# Side chain by side chain: a minibinder against SMC

The starting design is an 87-residue minibinder that lays its second helix along a helical surface of the chromosome segregation protein SMC from Coriobacteriaceae.

Target sequence, possibly a single domain: MGVEAMERQLENARVALRELEQEREGLASFMTQVANGRAEFEGQLARKRNVAQRIRLVPNAKLAQGIAGLIDSRLDNGFSGGIEGCFDGVAREGQRAIAQVEQEIQRTRATIASLEDNIVAERRRIAEEERRRAEEAARAAVEAAQAARQV

Starting design: SNLTPEEQKEKVKEKKKEAEEVIKNSKSPRIKRFATLAFVFYVLTAFFDHPSDEVAEDLKKFIRKNKEYLTKEEVEAFLKLAEMGRA

In silico complex, binder last:
């Protein structure tokens, strides 16, 4: 493979690496947003449960028990459990996605390193060949000059 | 949690626009999926603070529009959860 072809492959790999690094950063950002949403959800849930508990402390209060029961029914109606399950699933998927992108980054870095080494080796081979040809041309020129002087 | 119901509605519209811009412009299916999920989860947690018929309908529309980035099970669950967020 020629040096120019390898240089094109190297540039393509460098572009791919930058895109992978941007994807990793975007995934990390969205995972932070999910974690923040979960923290806010848990805080809201705790506040709602606290309100229900305080309503139950109102004396002589079948109505207060009914209102606290309605609050608890909304909390226990699968809404909070459904959201928590979705947070858990997305968190695991996001962690797996980040790990996959990191593996791709490492493979791409290895490809870049290999291309860089191959380009250096090929340029060195070309330079050595050019030196050999220059030495041969110099010897031929000396021999030609010496022959011209004998005649 | 410190937002009024009207401030919550405006924040939801802002987050929706942000998510739609990311989905439109990104080349990455993973980014499109997680932008979709981030908006859905934001709205679901916002409902816990201020239930809203308007926001619930907006969320359902967003889910249907972007269902290609979600599983069938997720679409069904999120539509049910969006309905539970009505006032």
């Amino acid at each position: 493979m020629g040096v120019e072809a390898m240089e094109r492959q190297l540039e393509n790999a460098r572009v791919a690496l930058r895109e992978l690094e941007q994807e990793r950063e975007g995934l990390a950002s969205f995972m932070t947003q999910v974690a923040n949403g979960r923290a806010e959800f848990e805080g809201q849930l705790a506040r709602k449960r606290n309100v229900a508990q305080r309503i139950r402390l109102v004396p002589n209060a079948k109505l207060a028990q009914g209102i606290a029961g309605l609050i608890d029914s909304r909390l226990d109606n699968g809404f909070s459990g459904g959201i928590e399950g979705c947070f858990d699933g997305v968190a695991r998927e996001g962690q797996r996605a980040i790990a996959q992108v990191e593996q791709e980054i490492q493979r791409t870095r290895a490809t870049i390193a290999s291309l860089e080494d191959n380009i250096v080796a090929e340029r060195r081979r070309i330079a050595e060949e050019e030196r050999r040809r220059a030495e041969e041309a110099a010897r031929a020129a000396v021999e030609a000059a010496q022959a011209a002087r004998q005649v | 949690s410190n937002l009024t119901p009207e401030e919550q509605k405006e924040k939801v519209k802002e987050k929706k626009k942000e998510a739609e811009e990311v989905i439109k412009n990104s080349k990455s299916p993973r980014i499109k999926r997680f932008a979709t999920l981030a908006f859905v989860f934001y709205v679901l947690t916002a409902f816990f603070d201020h239930p809203s018929d308007e926001v619930a309908e907006d969320l359902k529309k967003f889910i249907r529009k972007n269902k290609e980035y979600l599983t069938k099970e997720e679409v069904e669950a999120f539509l049910k959860l969006a309905e539970m967020g009505r006032a």

At one end of that helix, the binder's Arg30 and Arg33 form salt bridges with the target's Glu23 and Glu93. In the middle, binder residues Ile31, Phe34 and Phe41 meet a largely hydrophobic strip that includes the target's Leu27, Phe30 and Val90. At the far end, the binder's Phe48 lies against the target's Phe79, as does part of the binder's fourth helix.

Every verdict on binding here, like every structure, is computed rather than measured. Each step changes one binder residue in the best design so far, and only improvements are carried forward.

## Step 1: Phenylalanine 34 to isoleucine

With phenylalanine 34 changed to isoleucine, the binder is predicted to bind less tightly. Phe34 spans two target helices, touching Leu27 and Phe30 on one and Val90, Glu93 and Gly94 on the other. The variant cannot be placed reliably, so its contacts are unknown, but a shorter, branched side chain probably cannot cover the same ground.

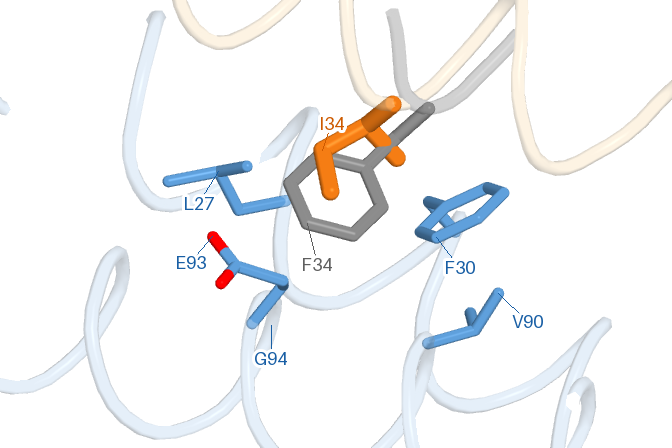
Phenylalanine 34 (gray) to isoleucine (orange), with the target's Leu27, Phe30, Val90, Glu93 and Gly94 in blue. Here and below, any dashes link polar atoms that lie close in one sampled model; the description keeps to bonds found in a majority of the models.

## Step 2: Arginine 30 to lysine

Arginine 30 is changed to lysine, and the binder's predicted grip loosens. Arg30 pairs with the target's Glu23 and hydrogen-bonds to its Gln100. Lysine keeps the charge but lacks arginine's broad, forked tip, so it may fit this spot less well. No trustworthy model of the new complex is available to confirm that.

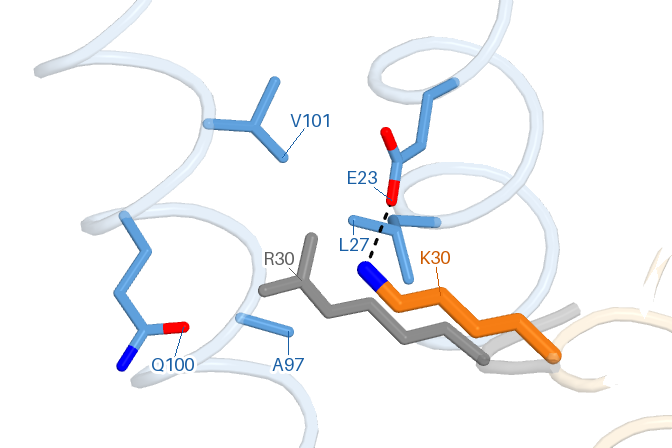
Arginine 30 to lysine, beside the target's Glu23, Leu27 and Gln100.

## Step 3: Arginine 30 to glutamate

With arginine 30 changed to glutamate, predicted binding weakens. A negative side chain replaces the positive partner of the target's Glu23. Repulsion is a plausible cause, though how this variant sits is uncertain.

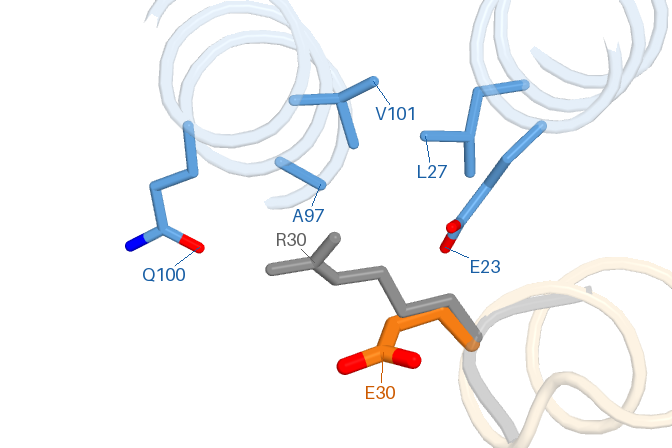
Arginine 30 to glutamate, laid onto the earlier design's pose, near the target's Glu23, Leu27 and Gln100.

## Step 4: Arginine 33 to tyrosine

Modelling arginine 33 to tyrosine suggests poorer binding. Arg33 rests against the target's Glu93 and forms a salt bridge with it. The variant has no dependable placement, but a neutral ring cannot supply that charge pairing, which may account for the loss.

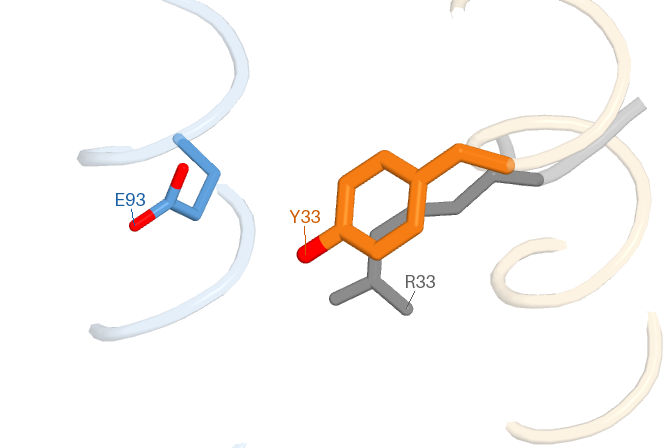
Arginine 33 to tyrosine, next to the target's Glu93.

## Step 5: Phenylalanine 41 to leucine

With phenylalanine 41 changed to leucine, the binder is predicted to bind far more tightly, and this becomes the best design so far. Leucine meets the same target residues as the ring did: Cys86, Phe87 and Val90. Elsewhere, the binder's Phe47 and Leu81 gain contact with the target's Phe79 and Gly82 respectively, while its Arg30 loses the hydrogen bond to the target's Gln100.

The unchanged local contacts do not explain so large a gain. One reading is that the ring crowds this spot, and the smaller leucine lets the helices settle together while keeping it hydrophobic.

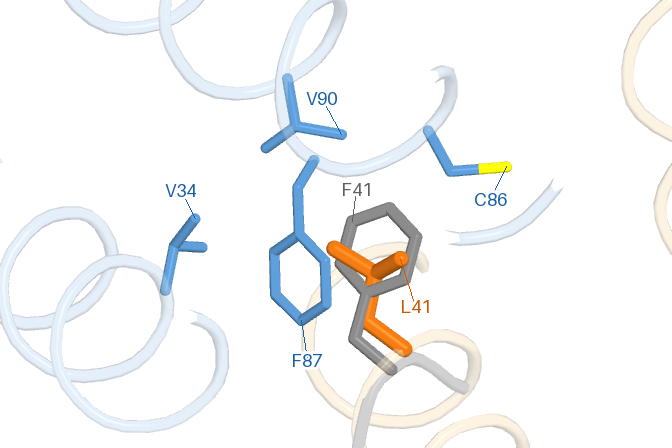
Phenylalanine 41 to leucine, among the target's Val34, Cys86, Phe87 and Val90.

## Step 6: Phenylalanine 34 to leucine

Phenylalanine 34 is changed to leucine, and the modelled grip loosens sharply. In the best design so far, the ring touches the target's Leu27, Phe30, Val90, Glu93, Gly94 and Ala97. Leucine retains only Phe30. Together with step 1, this suggests that the site needs a broad, flat ring as well as hydrophobicity. The very substitution that helps at position 41 is costly two helical turns away.

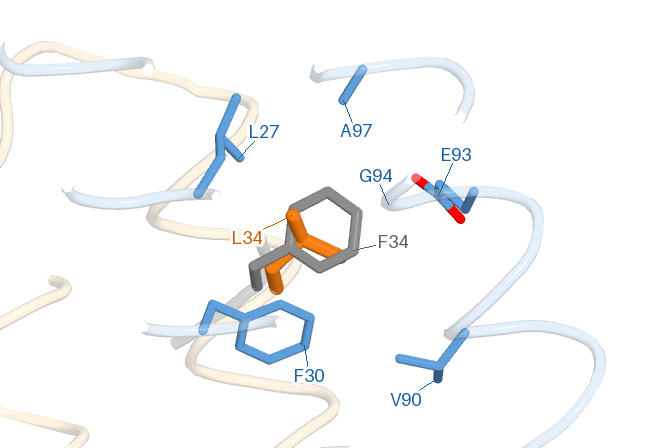
Phenylalanine 34 to leucine, among the target's Leu27, Phe30, Val90 and Ala97.

## Step 7: Phenylalanine 48 to glutamine

With phenylalanine 48 changed to glutamine, predicted binding holds about steady. The ring lies among the target's Phe41, Gln44, Leu45, Lys48, Leu75, Phe79 and Ser80. Of these, glutamine stays against Phe41, Gln44 and Phe79 and hydrogen-bonds to Lys48. The binder's Thr45 also gains a backbone hydrogen bond with the target's Gln44. Polar bonds may offset the lost packing, but without a net gain Phe48 stays.

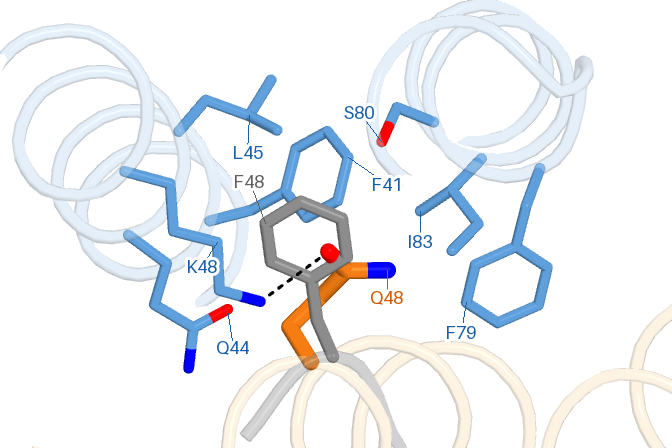
Phenylalanine 48 to glutamine, with the target's Phe41, Gln44, Lys48 and Phe79.

## Step 8: Isoleucine 31 to threonine

The prediction for isoleucine 31 to threonine is poorer binding. Ile31 fits against the target's Glu23, Gly26, Leu27 and Phe30, whereas threonine only grazes Glu23 and Phe30. The binder's Arg33 also loses its packing against the target's Glu93. A glycine leaves a hollow on a helix surface, and the smaller, more polar threonine probably fills this one poorly.

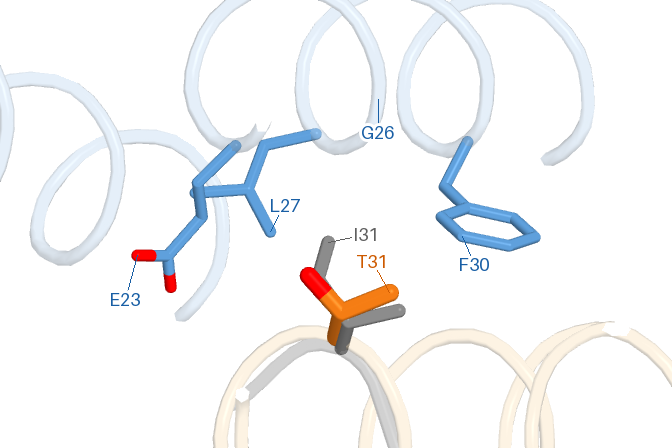
Isoleucine 31 to threonine, facing the target's Glu23, Gly26, Leu27 and Phe30.

## Step 9: Serine 1 to glutamine

With serine 1 changed to glutamine, the binder is expected to bind about as tightly. Serine just brushes the target's Glu40 and Arg47, and glutamine makes a backbone hydrogen bond with that glutamate. Chain ends are often mobile and exposed to water, which may be why the bond adds little.

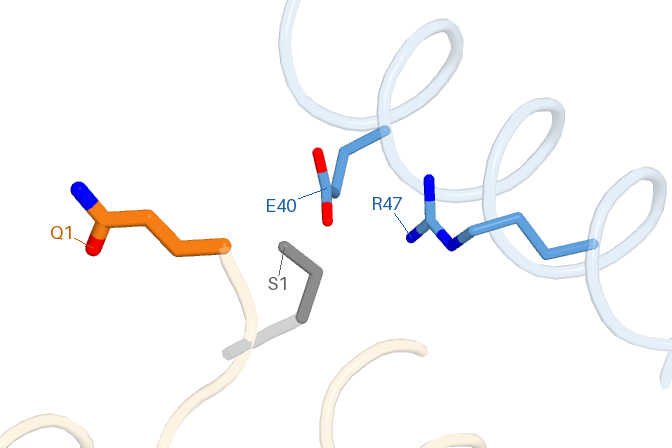
Serine 1 to glutamine, near the target's Glu40 and Arg47.

## Step 10: Phenylalanine 47 to leucine

Phenylalanine 47 is changed to leucine, and the predicted grip tightens. The best design so far now carries both Leu41 and Leu47. Phe47 leans on the target's Phe79, which leucine hardly reaches. Meanwhile, the binder's Leu41 gains contact with the target's Val34, and its Phe48 with the target's Ile83. The binder gives up Arg33's packing against the target's Glu93 and Asp49's hydrogen bond to the target's Gln44.

Since the changed residue itself touches less, the benefit is probably indirect: less bulk at the edge may let its neighbours sit deeper.

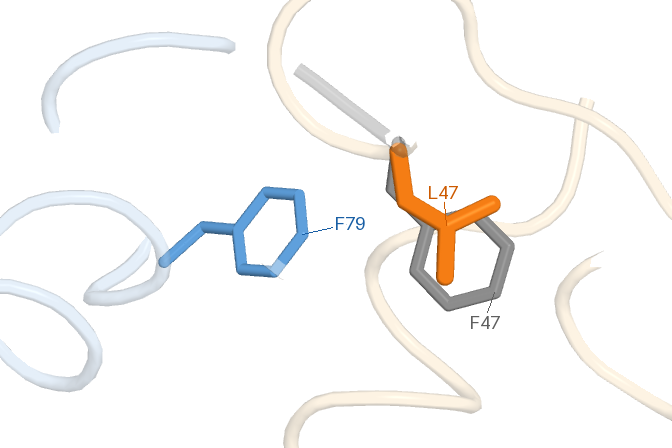
Phenylalanine 47 to leucine, beside the target's Phe79.

## Step 11: Threonine 45 to leucine

With threonine 45 changed to leucine, computed binding stays about level. Threonine touches the target's Phe41, and leucine extends that to the target's Gly37, Glu40, Gln44 and Phe87. However, the binder's Val22 and Leu44 lose their packing against the target's Phe30 and Ile83 respectively. The local gain may be cancelled by those losses, and Thr45 remains.

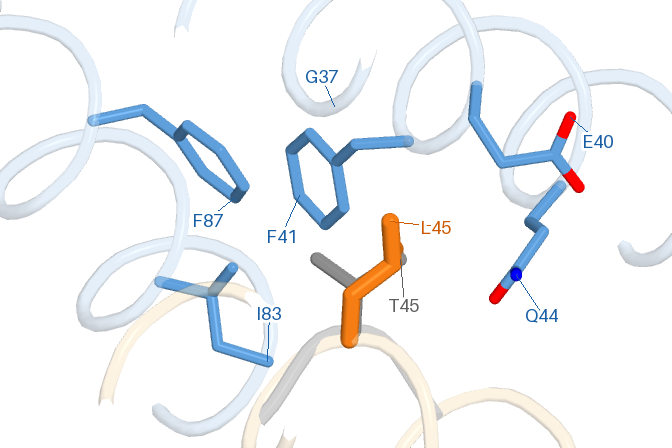
Threonine 45 to leucine, with the target's Gly37, Glu40, Phe41, Gln44 and Phe87.

## Step 12: Phenylalanine 48 to histidine

Modelling phenylalanine 48 to histidine suggests essentially unchanged binding. The smaller, polar ring keeps most of the packing, loses the target's Leu75, and hydrogen-bonds to its Gln44 and Ser80. The binder's Thr45 gains contacts with the target's Glu40 and Gln44, and its Met84 with the target's Gly78. As with glutamine, this mixed pocket seems to accept polar bonds in exchange for hydrophobic surface.

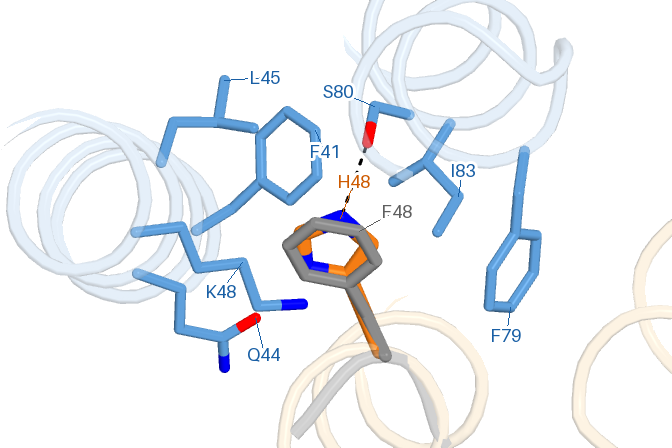
Phenylalanine 48 to histidine, among the target's Phe41, Gln44, Phe79 and Ser80.

## Step 13: Leucine 44 to phenylalanine

With leucine 44 changed to phenylalanine, the binder is predicted to hold on about as tightly. Either side chain rests on the target's Ile83, so the larger ring finds no new partner. Contacts gained elsewhere, from the binder's Thr45 to the target's Glu40 and Gln44 and from its Met84 to the target's Asn77, bring no evident benefit.

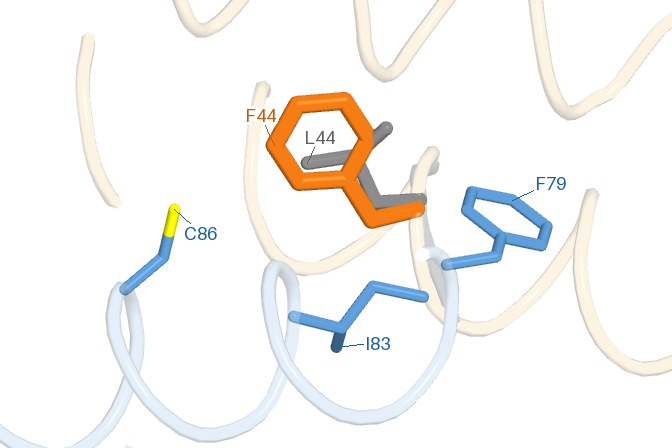
Leucine 44 to phenylalanine, near the target's Phe79, Ile83 and Cys86.

## Step 14: Phenylalanine 48 to leucine

Phenylalanine 48 is changed to leucine, and the modelled grip stays much as it was. Leucine keeps the target's Phe41, Leu45, Lys48 and Phe79, along with the backbone hydrogen bond to Lys48, but lets go of Gln44, Leu75, Ser80 and Ile83. The binder's Thr45 and Asp49 gain backbone hydrogen bonds with the target's Gln44, while its Leu41 parts from the target's Val34. For all its neighbours, the ring at position 48 appears dispensable.

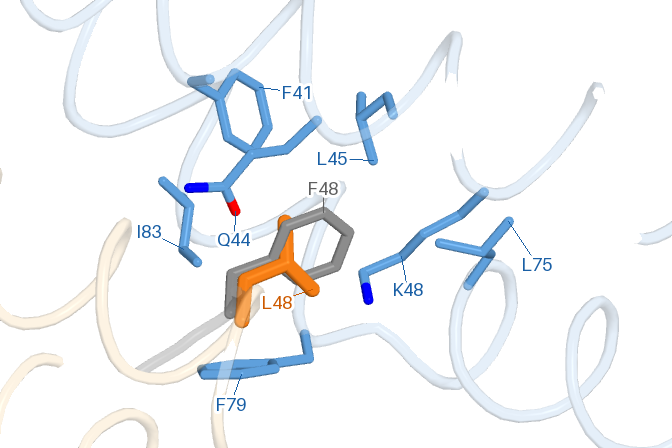
Phenylalanine 48 to leucine, with the target's Phe41, Leu45, Lys48 and Phe79.

## Step 15: Arginine 30 to methionine

With arginine 30 changed to methionine, predicted binding holds roughly steady. By now Arg30 forms salt bridges with the target's Glu23 and Glu104 and lies along its Leu27 and Val101. Methionine has no charge and touches the target's Leu27 and Ala97, while the binder's Ile31 loses contact with the target's Phe30.

Hydrophobic packing may stand in for the salt bridges, a role lysine and glutamate would fill less well. Those two are tested in the starting design, however, so the improved interface may simply be more forgiving.

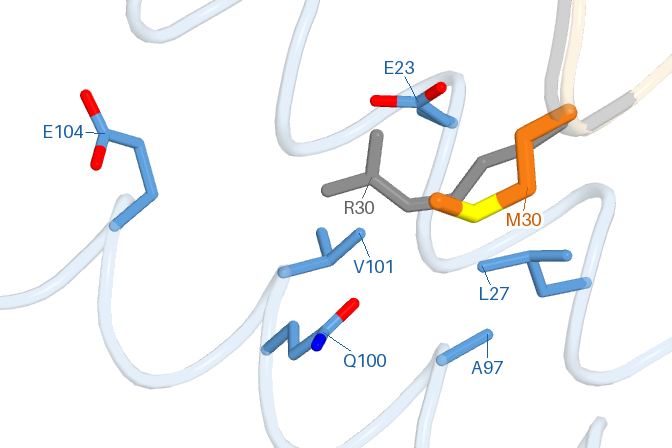
Arginine 30 to methionine, beside the target's Glu23, Leu27, Ala97 and Glu104.

## Step 16: Leucine 44 to isoleucine

The prediction for leucine 44 to isoleucine is much the same binding. Both meet the target's Ile83, and the binder's Phe34 picks up a contact with the target's Met31. With step 13, this suggests that position 44 accepts hydrophobic side chains of different shapes. Leu44 stays.

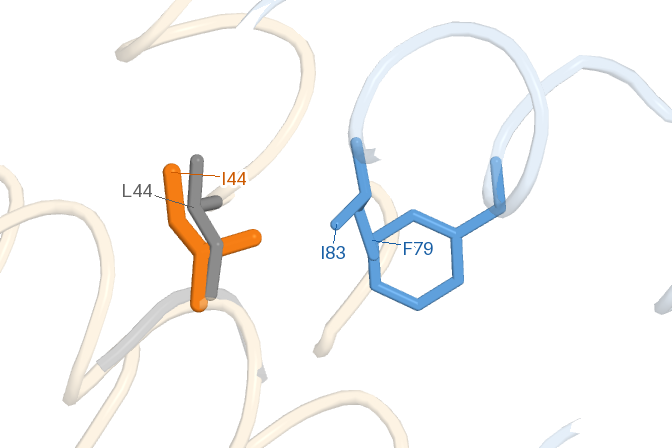
Leucine 44 to isoleucine, next to the target's Phe79 and Ile83.

## The final design and what the target wants

The best design overall carries phenylalanine 41 to leucine and phenylalanine 47 to leucine, and is predicted to bind far better than the start.

Final design: SNLTPEEQKEKVKEKKKEAEEVIKNSKSPRIKRFATLAFVLYVLTALFDHPSDEVAEDLKKFIRKNKEYLTKEEVEAFLKLAEMGRA

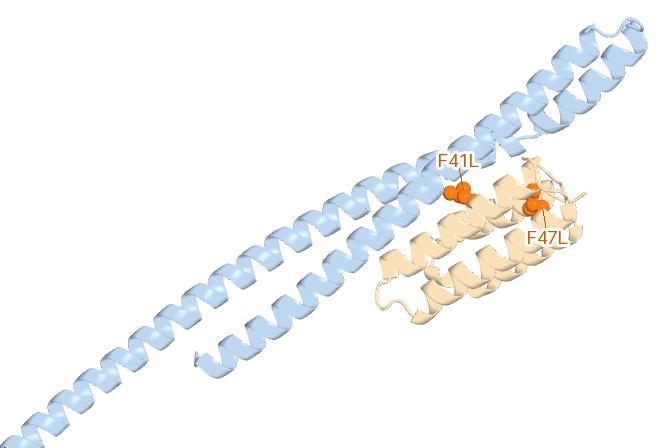
The final complex, with the target pale blue, the binder pale orange and the changed side chains, Leu41 and Leu47, as orange spheres.

The predictions favor a hydrophobic helix face with each side chain sized to its site. Its core is the binder's Phe34, a ring spanning the target's Leu27, Phe30 and Val90; Ile31, a nonpolar filler over the target's Gly26; and Leu41, a medium-sized side chain against the target's Val34, Cys86, Phe87 and Val90. They also favor leucine at binder position 47 and arginine at 33, opposite the target's Glu93.

Other binder positions look more flexible. Arginine or methionine serves at 30 in the final design, and several hydrophobic shapes serve at 44. Position 48 accepts aromatic, aliphatic or neutral polar residues, and the larger side chains tried at 1 and 45 add no clear advantage.

The predictions argue against phenylalanine at 41 or 47, smaller aliphatic residues at 34, threonine at 31 and, at least in the starting design, tyrosine at 33 or lysine or glutamate at 30.